Residue by residue: a designed minibinder against a DUF4288 domain-containing protein

The target is a DUF4288 domain-containing protein from Xanthomonadales, possibly one domain of it: MNNFIFHTYMVGRYYPEREDVWEENIRIYKAVSLEAARSRAMVDATADEIVYQTADGYELSWKVYSISLIKELIDDALDGVEVFSRSLLNNEAKSLQRKIEP
The binder is a 72-residue minibinder, and this is the starting design: MLEGIKAMLEQGLKFAGGDESPRAVLRVFRPLKVSVFEELEEDPNSEELKEIFAQVEELIEETEREAAEERR

The site on the target combines strand residues Met10, Glu23, Arg27, Ile50, Tyr52, Gln53, Thr54 and Trp62 with helix residues Ala47 and Asp48 and loop residues Glu49, Ala55 and Asp56. It offers greasy and aromatic surface, with acidic groups and one arginine around it.

In the starting model, the binder's Met1 lies against target Ala55 and Asp56. From the binder's first helix, Met8 covers Tyr52, Thr54 and Ala55, Gln11 hydrogen-bonds to the backbone of Gln53, and Phe15 rests on Ile50 and Tyr52. Ser21, in a loop, hydrogen-bonds to Asp48. In the second helix, Arg23 and Arg27 form salt bridges with Asp48 and Glu23, while Ala24 and Val28 make nonpolar contacts.

Every structure and every outcome here is computed by a prediction model, and none has been confirmed by experiment. Each variant is compared with the running best, which at first is the starting design.

1. The first variant is M8Q/S21T. In the binder, Met8 covers target Tyr52, Thr54 and Ala55, and Ser21 hydrogen-bonds to target Asp48. Once M8Q/S21T is introduced, the binder is predicted to become a tighter binder, and it is the new running best. Gln8 stays against Tyr52 and Thr54 and adds a hydrogen bond to the backbone of Ala55. Thr21 keeps the bond to Asp48 and also touches Ala47, probably through its extra methyl group. The two substitutions arrive together, so neither can claim the gain.

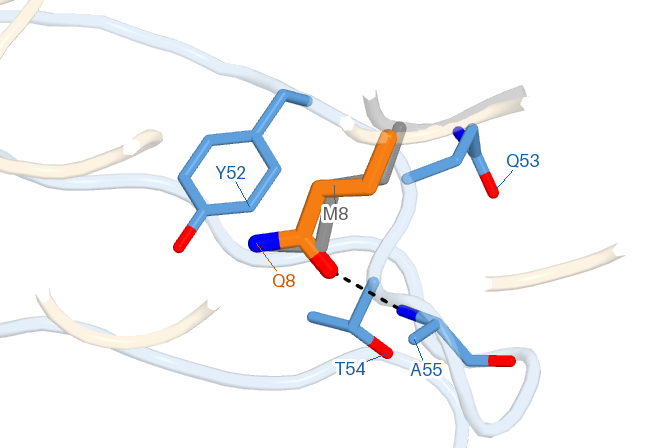
Close-up of M8Q with target residues Tyr52, Gln53, Thr54 and Ala55; the old side chain is gray, the new one orange and the target blue. In every panel, a dashed line is a polar contact in that particular model; the discussion ignores those that don't recur across predictions.

2. Next comes Q8M/R71Y, which puts methionine back at position 8. Gln8 holds the contacts just described; Arg71, in the binder's third helix, forms a salt bridge with target Asp44 but sits near the like-charged target Arg27. The effect of Q8M/R71Y on binding is predicted to be neutral, and the running best stays. Met8 regains its contact with Ala55 in place of the hydrogen bond, and Tyr71 hydrogen-bonds to Asp44. Perhaps each new contact roughly replaces the old one.

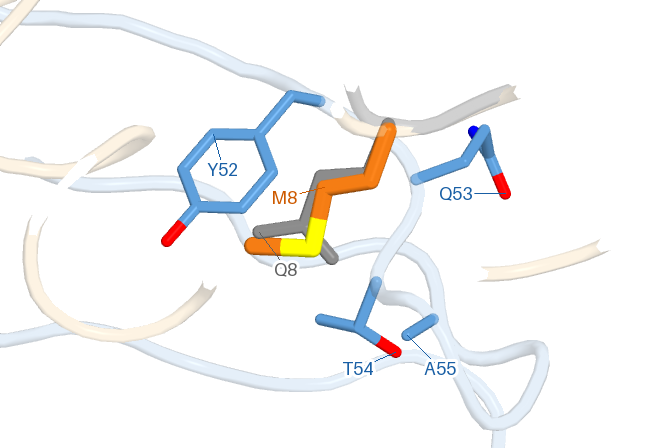
Close-up of Q8M with target residues Tyr52, Gln53, Thr54 and Ala55.

3. Now M1I/P31V. Binder Met1 lies against target Ala55 and Asp56, and Pro31, in the second helix, only grazes Tyr52. The M1I/P31V variant shows much reduced predicted binding to the target, so it is dropped. Yet Ile1 touches the same two residues, Val31 reaches Leu60, and binder Arg30 gains a salt bridge with target Glu23. The contacts do not explain so large a loss.

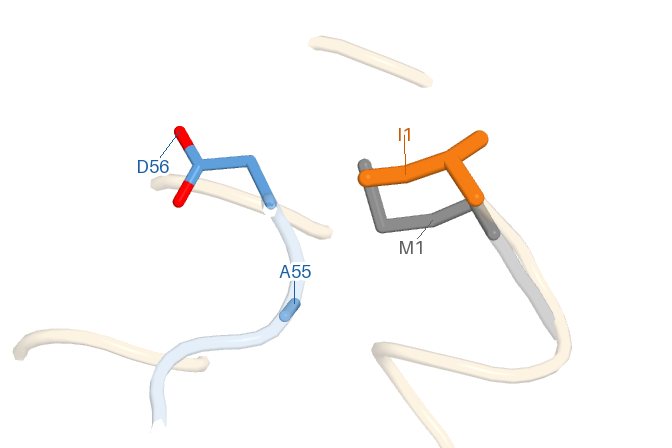
Close-up of M1I with target residues Ala55 and Asp56.

4. The next variant is F15L/R27T. Binder Phe15 rests on target Ile50 and Tyr52. Arg27 does more: it lies against Met10 and Trp62, forms a salt bridge with Glu23, and hydrogen-bonds to the backbone of Asp48. Once F15L/R27T is introduced, the binder is predicted to become a weaker binder, and the running best stands. Leu15 keeps only Ile50. Thr27 hydrogen-bonds to Trp62 but is short and uncharged, so the loss of its salt bridge is a likely cost, even though binder Arg30 now pairs with Glu23.

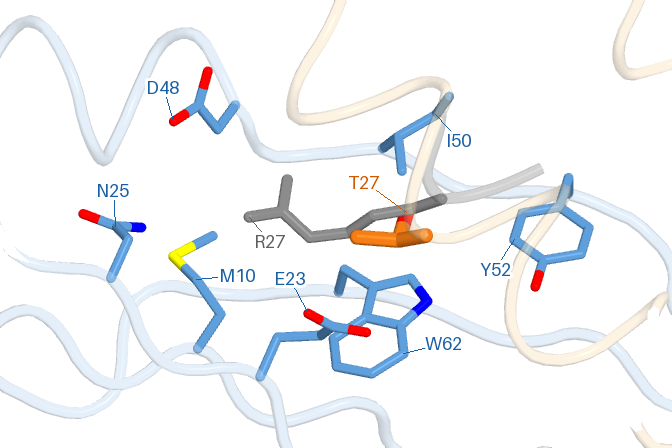
Close-up of R27T with target residues Met10, Glu23, Asn25, Asp48, Ile50, Tyr52 and Trp62.

5. F15L returns in F15L/R27A/R71K. The old residues are the same Phe15 and Arg27, plus Arg71 with its salt bridge to target Asp44. The effect of F15L/R27A/R71K on binding is predicted to be strongly negative, and the variant is not kept. Ala27 touches only Trp62 with its side chain, and Lys71 has no steady partner on the target. Two charged contacts disappear, which may account for much of the drop, though the variant does not separate them.

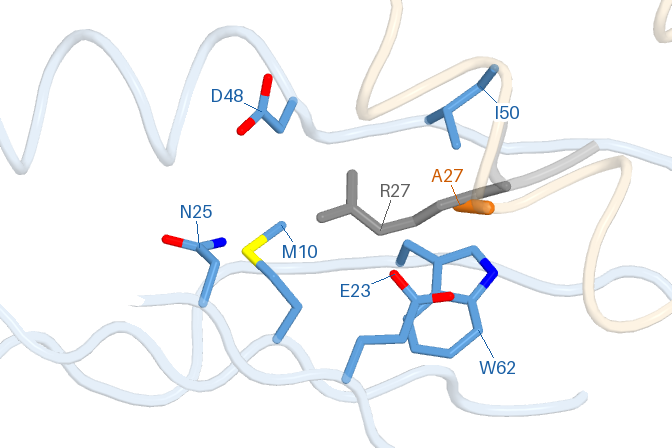
Close-up of R27A with target residues Met10, Glu23, Asn25, Asp48, Ile50 and Trp62.

6. The next variant is G4V/E20I/S35A/R71A. Binder Gly4 and Ser35 are at the edge of target Ala55, Glu20 is at the edge of Ile50, and Arg71 holds Asp44. The G4V/E20I/S35A/R71A variant shows much reduced predicted binding to the target, and the running best is unchanged. The model no longer places the binder with confidence, so there are no new contacts to read and no way to single out a substitution.

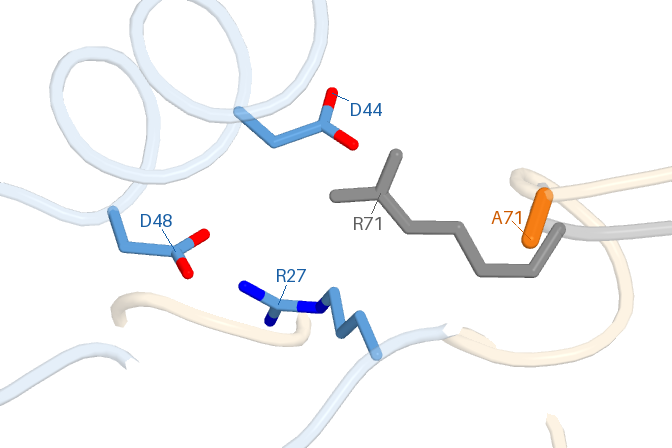
Close-up of R71A with target residues Arg27, Asp44 and Asp48.

7. Q8W/V25I/R27A follows. Binder Gln8 bonds to the backbone of target Ala55, Val25 grazes Ile50, and Arg27 has its salt bridge with Glu23. Once Q8W/V25I/R27A is introduced, the binder is predicted to become a much weaker binder, and it is set aside. Again the predicted placement is unreliable. Alanine cannot replace arginine's charge, which is a plausible part of the loss, but the bulky Trp8 changes at the same time.

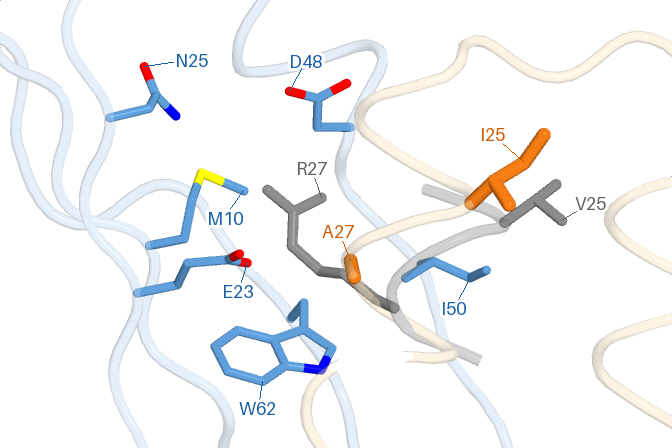
Close-up of R27A and V25I with target residues Met10, Glu23, Asn25, Asp48, Ile50 and Trp62.

8. Four substitutions come together in F15A/R23N/R27K/R71S. Binder Phe15 covers target Ile50 and Tyr52; Arg23 pairs with Asp48 but sits near target Arg27; binder Arg27 pairs with Glu23; Arg71 pairs with Asp44. The effect of F15A/R23N/R27K/R71S on binding is predicted to be positive, and this becomes the running best. Lys27 keeps the salt bridge and touches Met10, Glu23, Ile50 and Trp62. Asn23 hydrogen-bonds to Asp48. Ala15 hardly reaches Ile50, and Ser71 has no steady contact. Less positive charge near target Arg27 may help, but the gain belongs to the group.

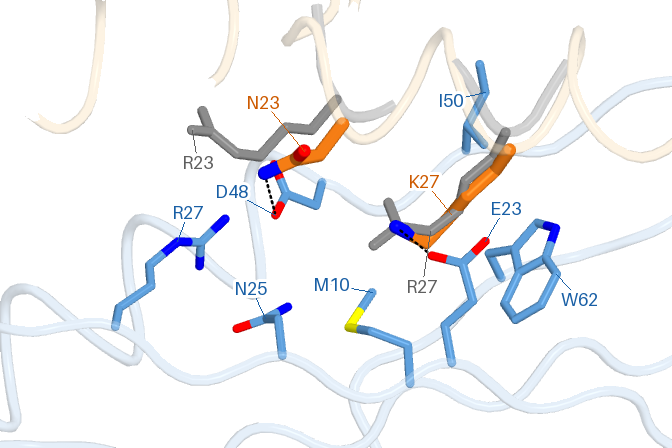
Close-up of R27K and R23N with target residues Met10, Glu23, Asn25, Arg27, Asp48, Ile50 and Trp62.

9. On that background comes E20K/V34I/S35A. Binder Glu20 lies against target Ile50, Val34 has no steady contact, and Ser35 is at the margin of Ala55. The E20K/V34I/S35A variant shows improved predicted binding to the target and is the new running best. Lys20 still lies against Ile50, and the other two positions are as before. The listed contacts do not explain the gain.

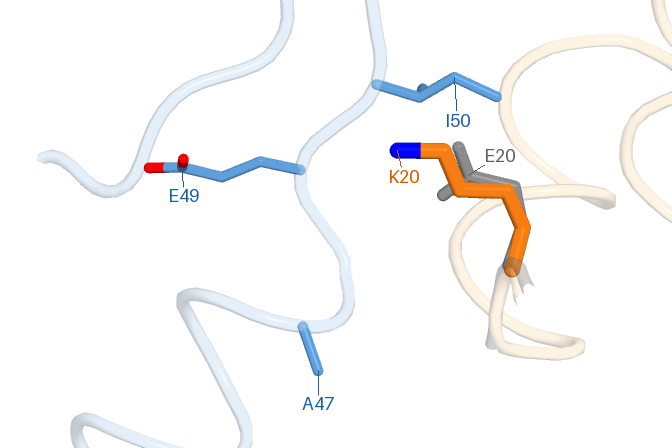
Close-up of E20K with target residues Ala47, Glu49 and Ile50.

10. The next variant is M1R/T21M/V28F. Binder Met1 covers target Ala55 and Asp56, Thr21 hydrogen-bonds to Asp48, and Val28 lies against Tyr52. Once M1R/T21M/V28F is introduced, the binder is predicted to become a much weaker binder, and the running best remains. The pose is not dependable. Methionine cannot replace threonine's hydrogen bond, a possible factor among three changes.

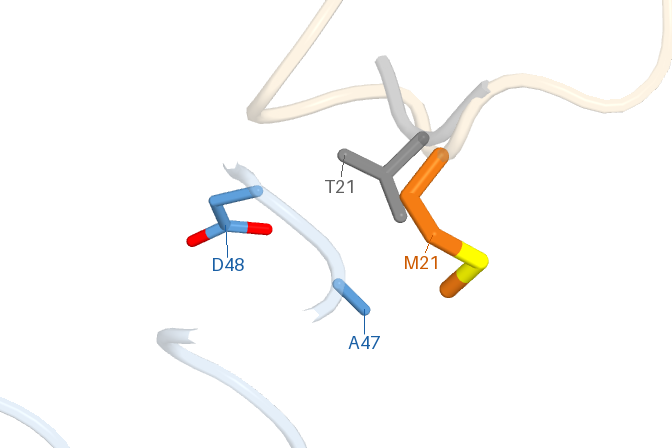
Close-up of T21M with target residues Ala47 and Asp48.

11. I5L/A7N changes the first helix. Binder Ile5 only brushes target Ala55, and Ala7 has no steady contact. The effect of I5L/A7N on binding is predicted to be neutral, so nothing is carried forward. Leu5 settles against Ala55 and Asn7 comes marginally near Gln53, small changes that fit a small effect.

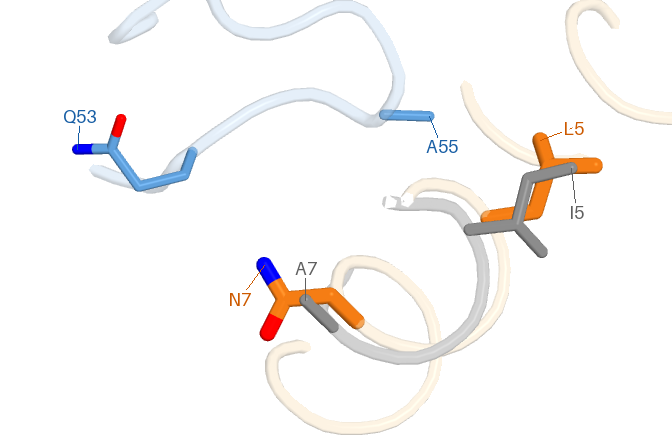
Close-up of I5L and A7N with target residues Gln53 and Ala55.

12. G17A/D19G/I52V changes three binder residues, Gly17, Asp19 and Ile52, that have no steady contact with the target. The G17A/D19G/I52V variant shows essentially unchanged predicted binding to the target, and the running best stays. The new residues make no steady contact either, which is consistent with the result.

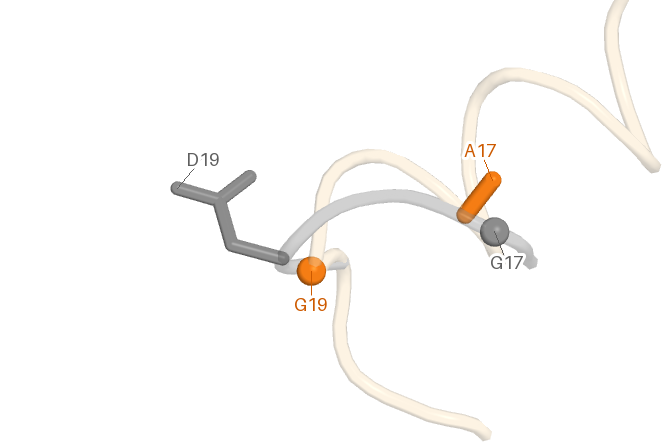
Close-up of G17A and D19G, with no target residue close enough to be drawn.

13. Q8L/Q11V/N23Y/A24S changes four contact positions. Binder Gln8 and Gln11 hydrogen-bond to the backbones of target Ala55 and Gln53, Asn23 lies against Asp48, and Ala24 against Asp48 and Ile50. Once Q8L/Q11V/N23Y/A24S is introduced, the binder is predicted to become a much weaker binder, and it is discarded. No trustworthy placement results. Leucine and valine side chains cannot form the two glutamine hydrogen bonds, a likely contribution.

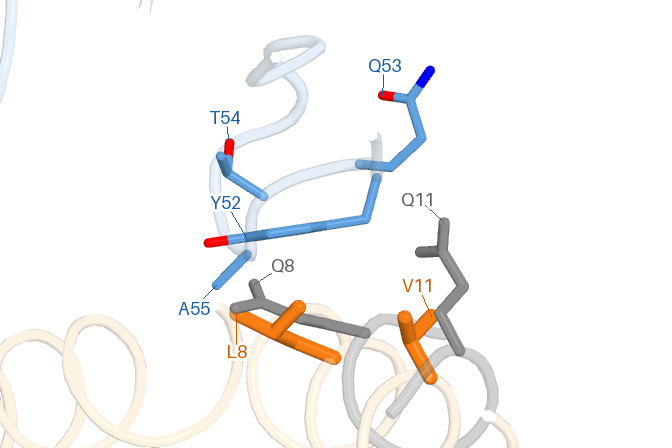
Close-up of Q8L and Q11V with target residues Tyr52, Gln53, Thr54 and Ala55.

14. Then Q8W/K20S/N23R. Binder Gln8 has its bond to target Ala55, Lys20 lies against Ile50, and Asn23 against Asp48. The effect of Q8W/K20S/N23R on binding is predicted to be strongly negative, and the running best holds. Trp8 covers Tyr52, Thr54 and Ala55 without the hydrogen bond, and Ser20 mostly loses Ile50. Arg23 regains a salt bridge with Asp48 but again crowds target Arg27 with like charge, one possible cost among several.

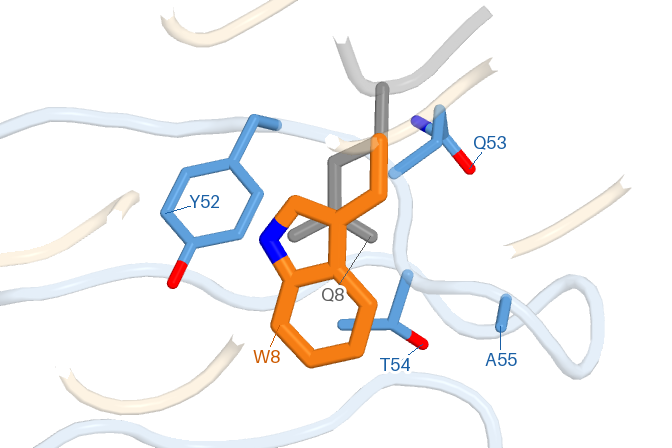
Close-up of Q8W with target residues Tyr52, Gln53, Thr54 and Ala55.

15. M1A/V28P/A35L comes next. Binder Met1 covers target Ala55 and Asp56, Val28 lies against Tyr52, and Ala35 is at the edge of Ala55. The M1A/V28P/A35L variant shows much reduced predicted binding to the target and is not kept. Ala1 has no steady contact, while Pro28 still meets Tyr52 and Leu35 gains little. Proline tends to disturb helices, so it may do harm despite its surviving contact.

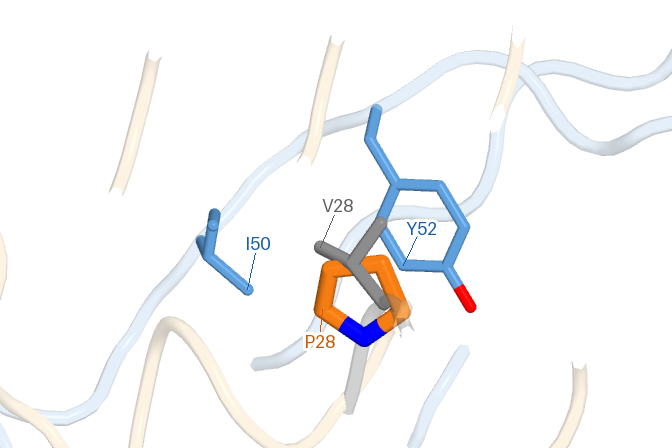
Close-up of V28P with target residues Ile50 and Tyr52.

16. In M1Q/Q11R/N23L/K33R, binder Met1 covers target Ala55 and Asp56, Gln11 bonds to the backbone of Gln53, Asn23 lies against Asp48, and Lys33 has no steady contact. Once M1Q/Q11R/N23L/K33R is introduced, the binder is predicted to become a weaker binder, and the running best stands. Gln1 hardly reaches Ala55, Arg11 switches to the backbone of Val51, and Leu23 stays by Asp48. A greasy leucine suits an acidic neighbor poorly, which may contribute.

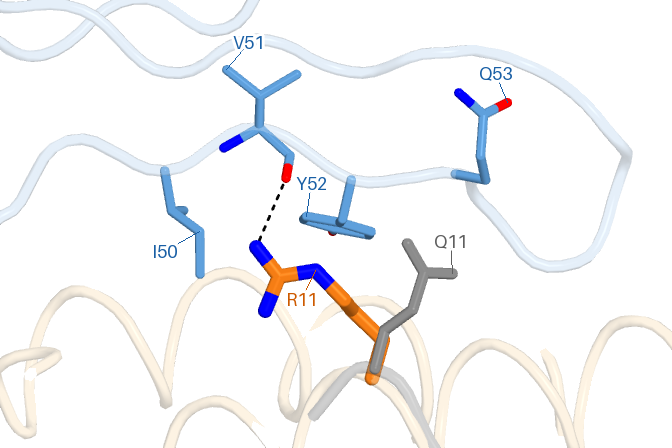
Close-up of Q11R with target residues Ile50, Val51, Tyr52 and Gln53.

17. M1I/P31A/I34V brings isoleucine back to position 1. Binder Met1 covers target Ala55 and Asp56, Pro31 grazes Tyr52, and Ile34 has no steady contact. The effect of M1I/P31A/I34V on binding is predicted to be negative, and the running best is kept. Ile1, Ala31 and Val34 all behave much like the residues they replace. The one listed loss is the hydrogen bond from the backbone of binder Lys27 to Tyr52, and why it goes is unclear.

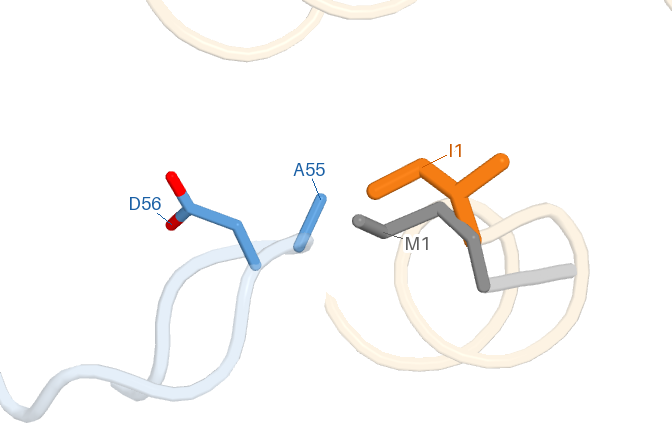
Close-up of M1I with target residues Ala55 and Asp56.

The overall best is therefore the design from the E20K/V34I/S35A variant, predicted to bind far better than the start. It carries M8Q, F15A, E20K, S21T, R23N, R27K, V34I, S35A and R71S: MLEGIKAQLEQGLKAAGGDKTPNAVLKVFRPLKIAVFEELEEDPNSEELKEIFAQVEELIEETEREAAEESR

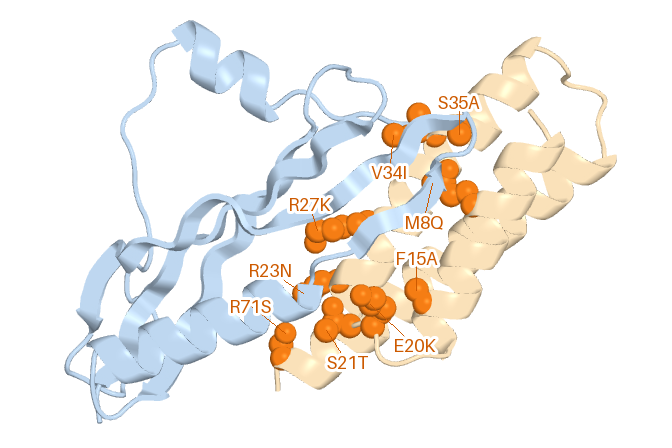
The whole final complex, with the target pale blue, the binder pale orange and the side chains that differ from the start shown as orange spheres.

What does this target want from a binder? The predictions favor a long, basic side chain at position 27, where it can meet Glu23 and lie along Met10 and Trp62. Arginine and lysine both appear in running bests, while threonine and alanine appear only in weaker variants, always with other changes.

Near target Asp48, they favor small polar residues: threonine at 21 and asparagine at 23. Arginine at 23 is workable in the early designs, but it sits close to target Arg27. Along the edge strand, glutamine suits positions 8 and 11, where it bonds to the target's backbone. Methionine at 8 does about as well alongside R71Y, whereas leucine and tryptophan there appear only in much weaker combinations.

Methionine at 1, alanine at 24 and valine at 28 supply the nonpolar contacts, and every variant that replaces one of them is predicted to be weaker, though never in isolation. Lysine at 20 can lie against Ile50. A large aromatic at 15 seems unnecessary, since alanine is accepted there within a winning group. Positions 5, 7, 17, 19 and 52 look tolerant of the modest changes tried.

What the predictions advise against is losing the charge at 27, placing proline at 28, and changing several contact residues at once. These remain leanings, because most substitutions were never tested alone.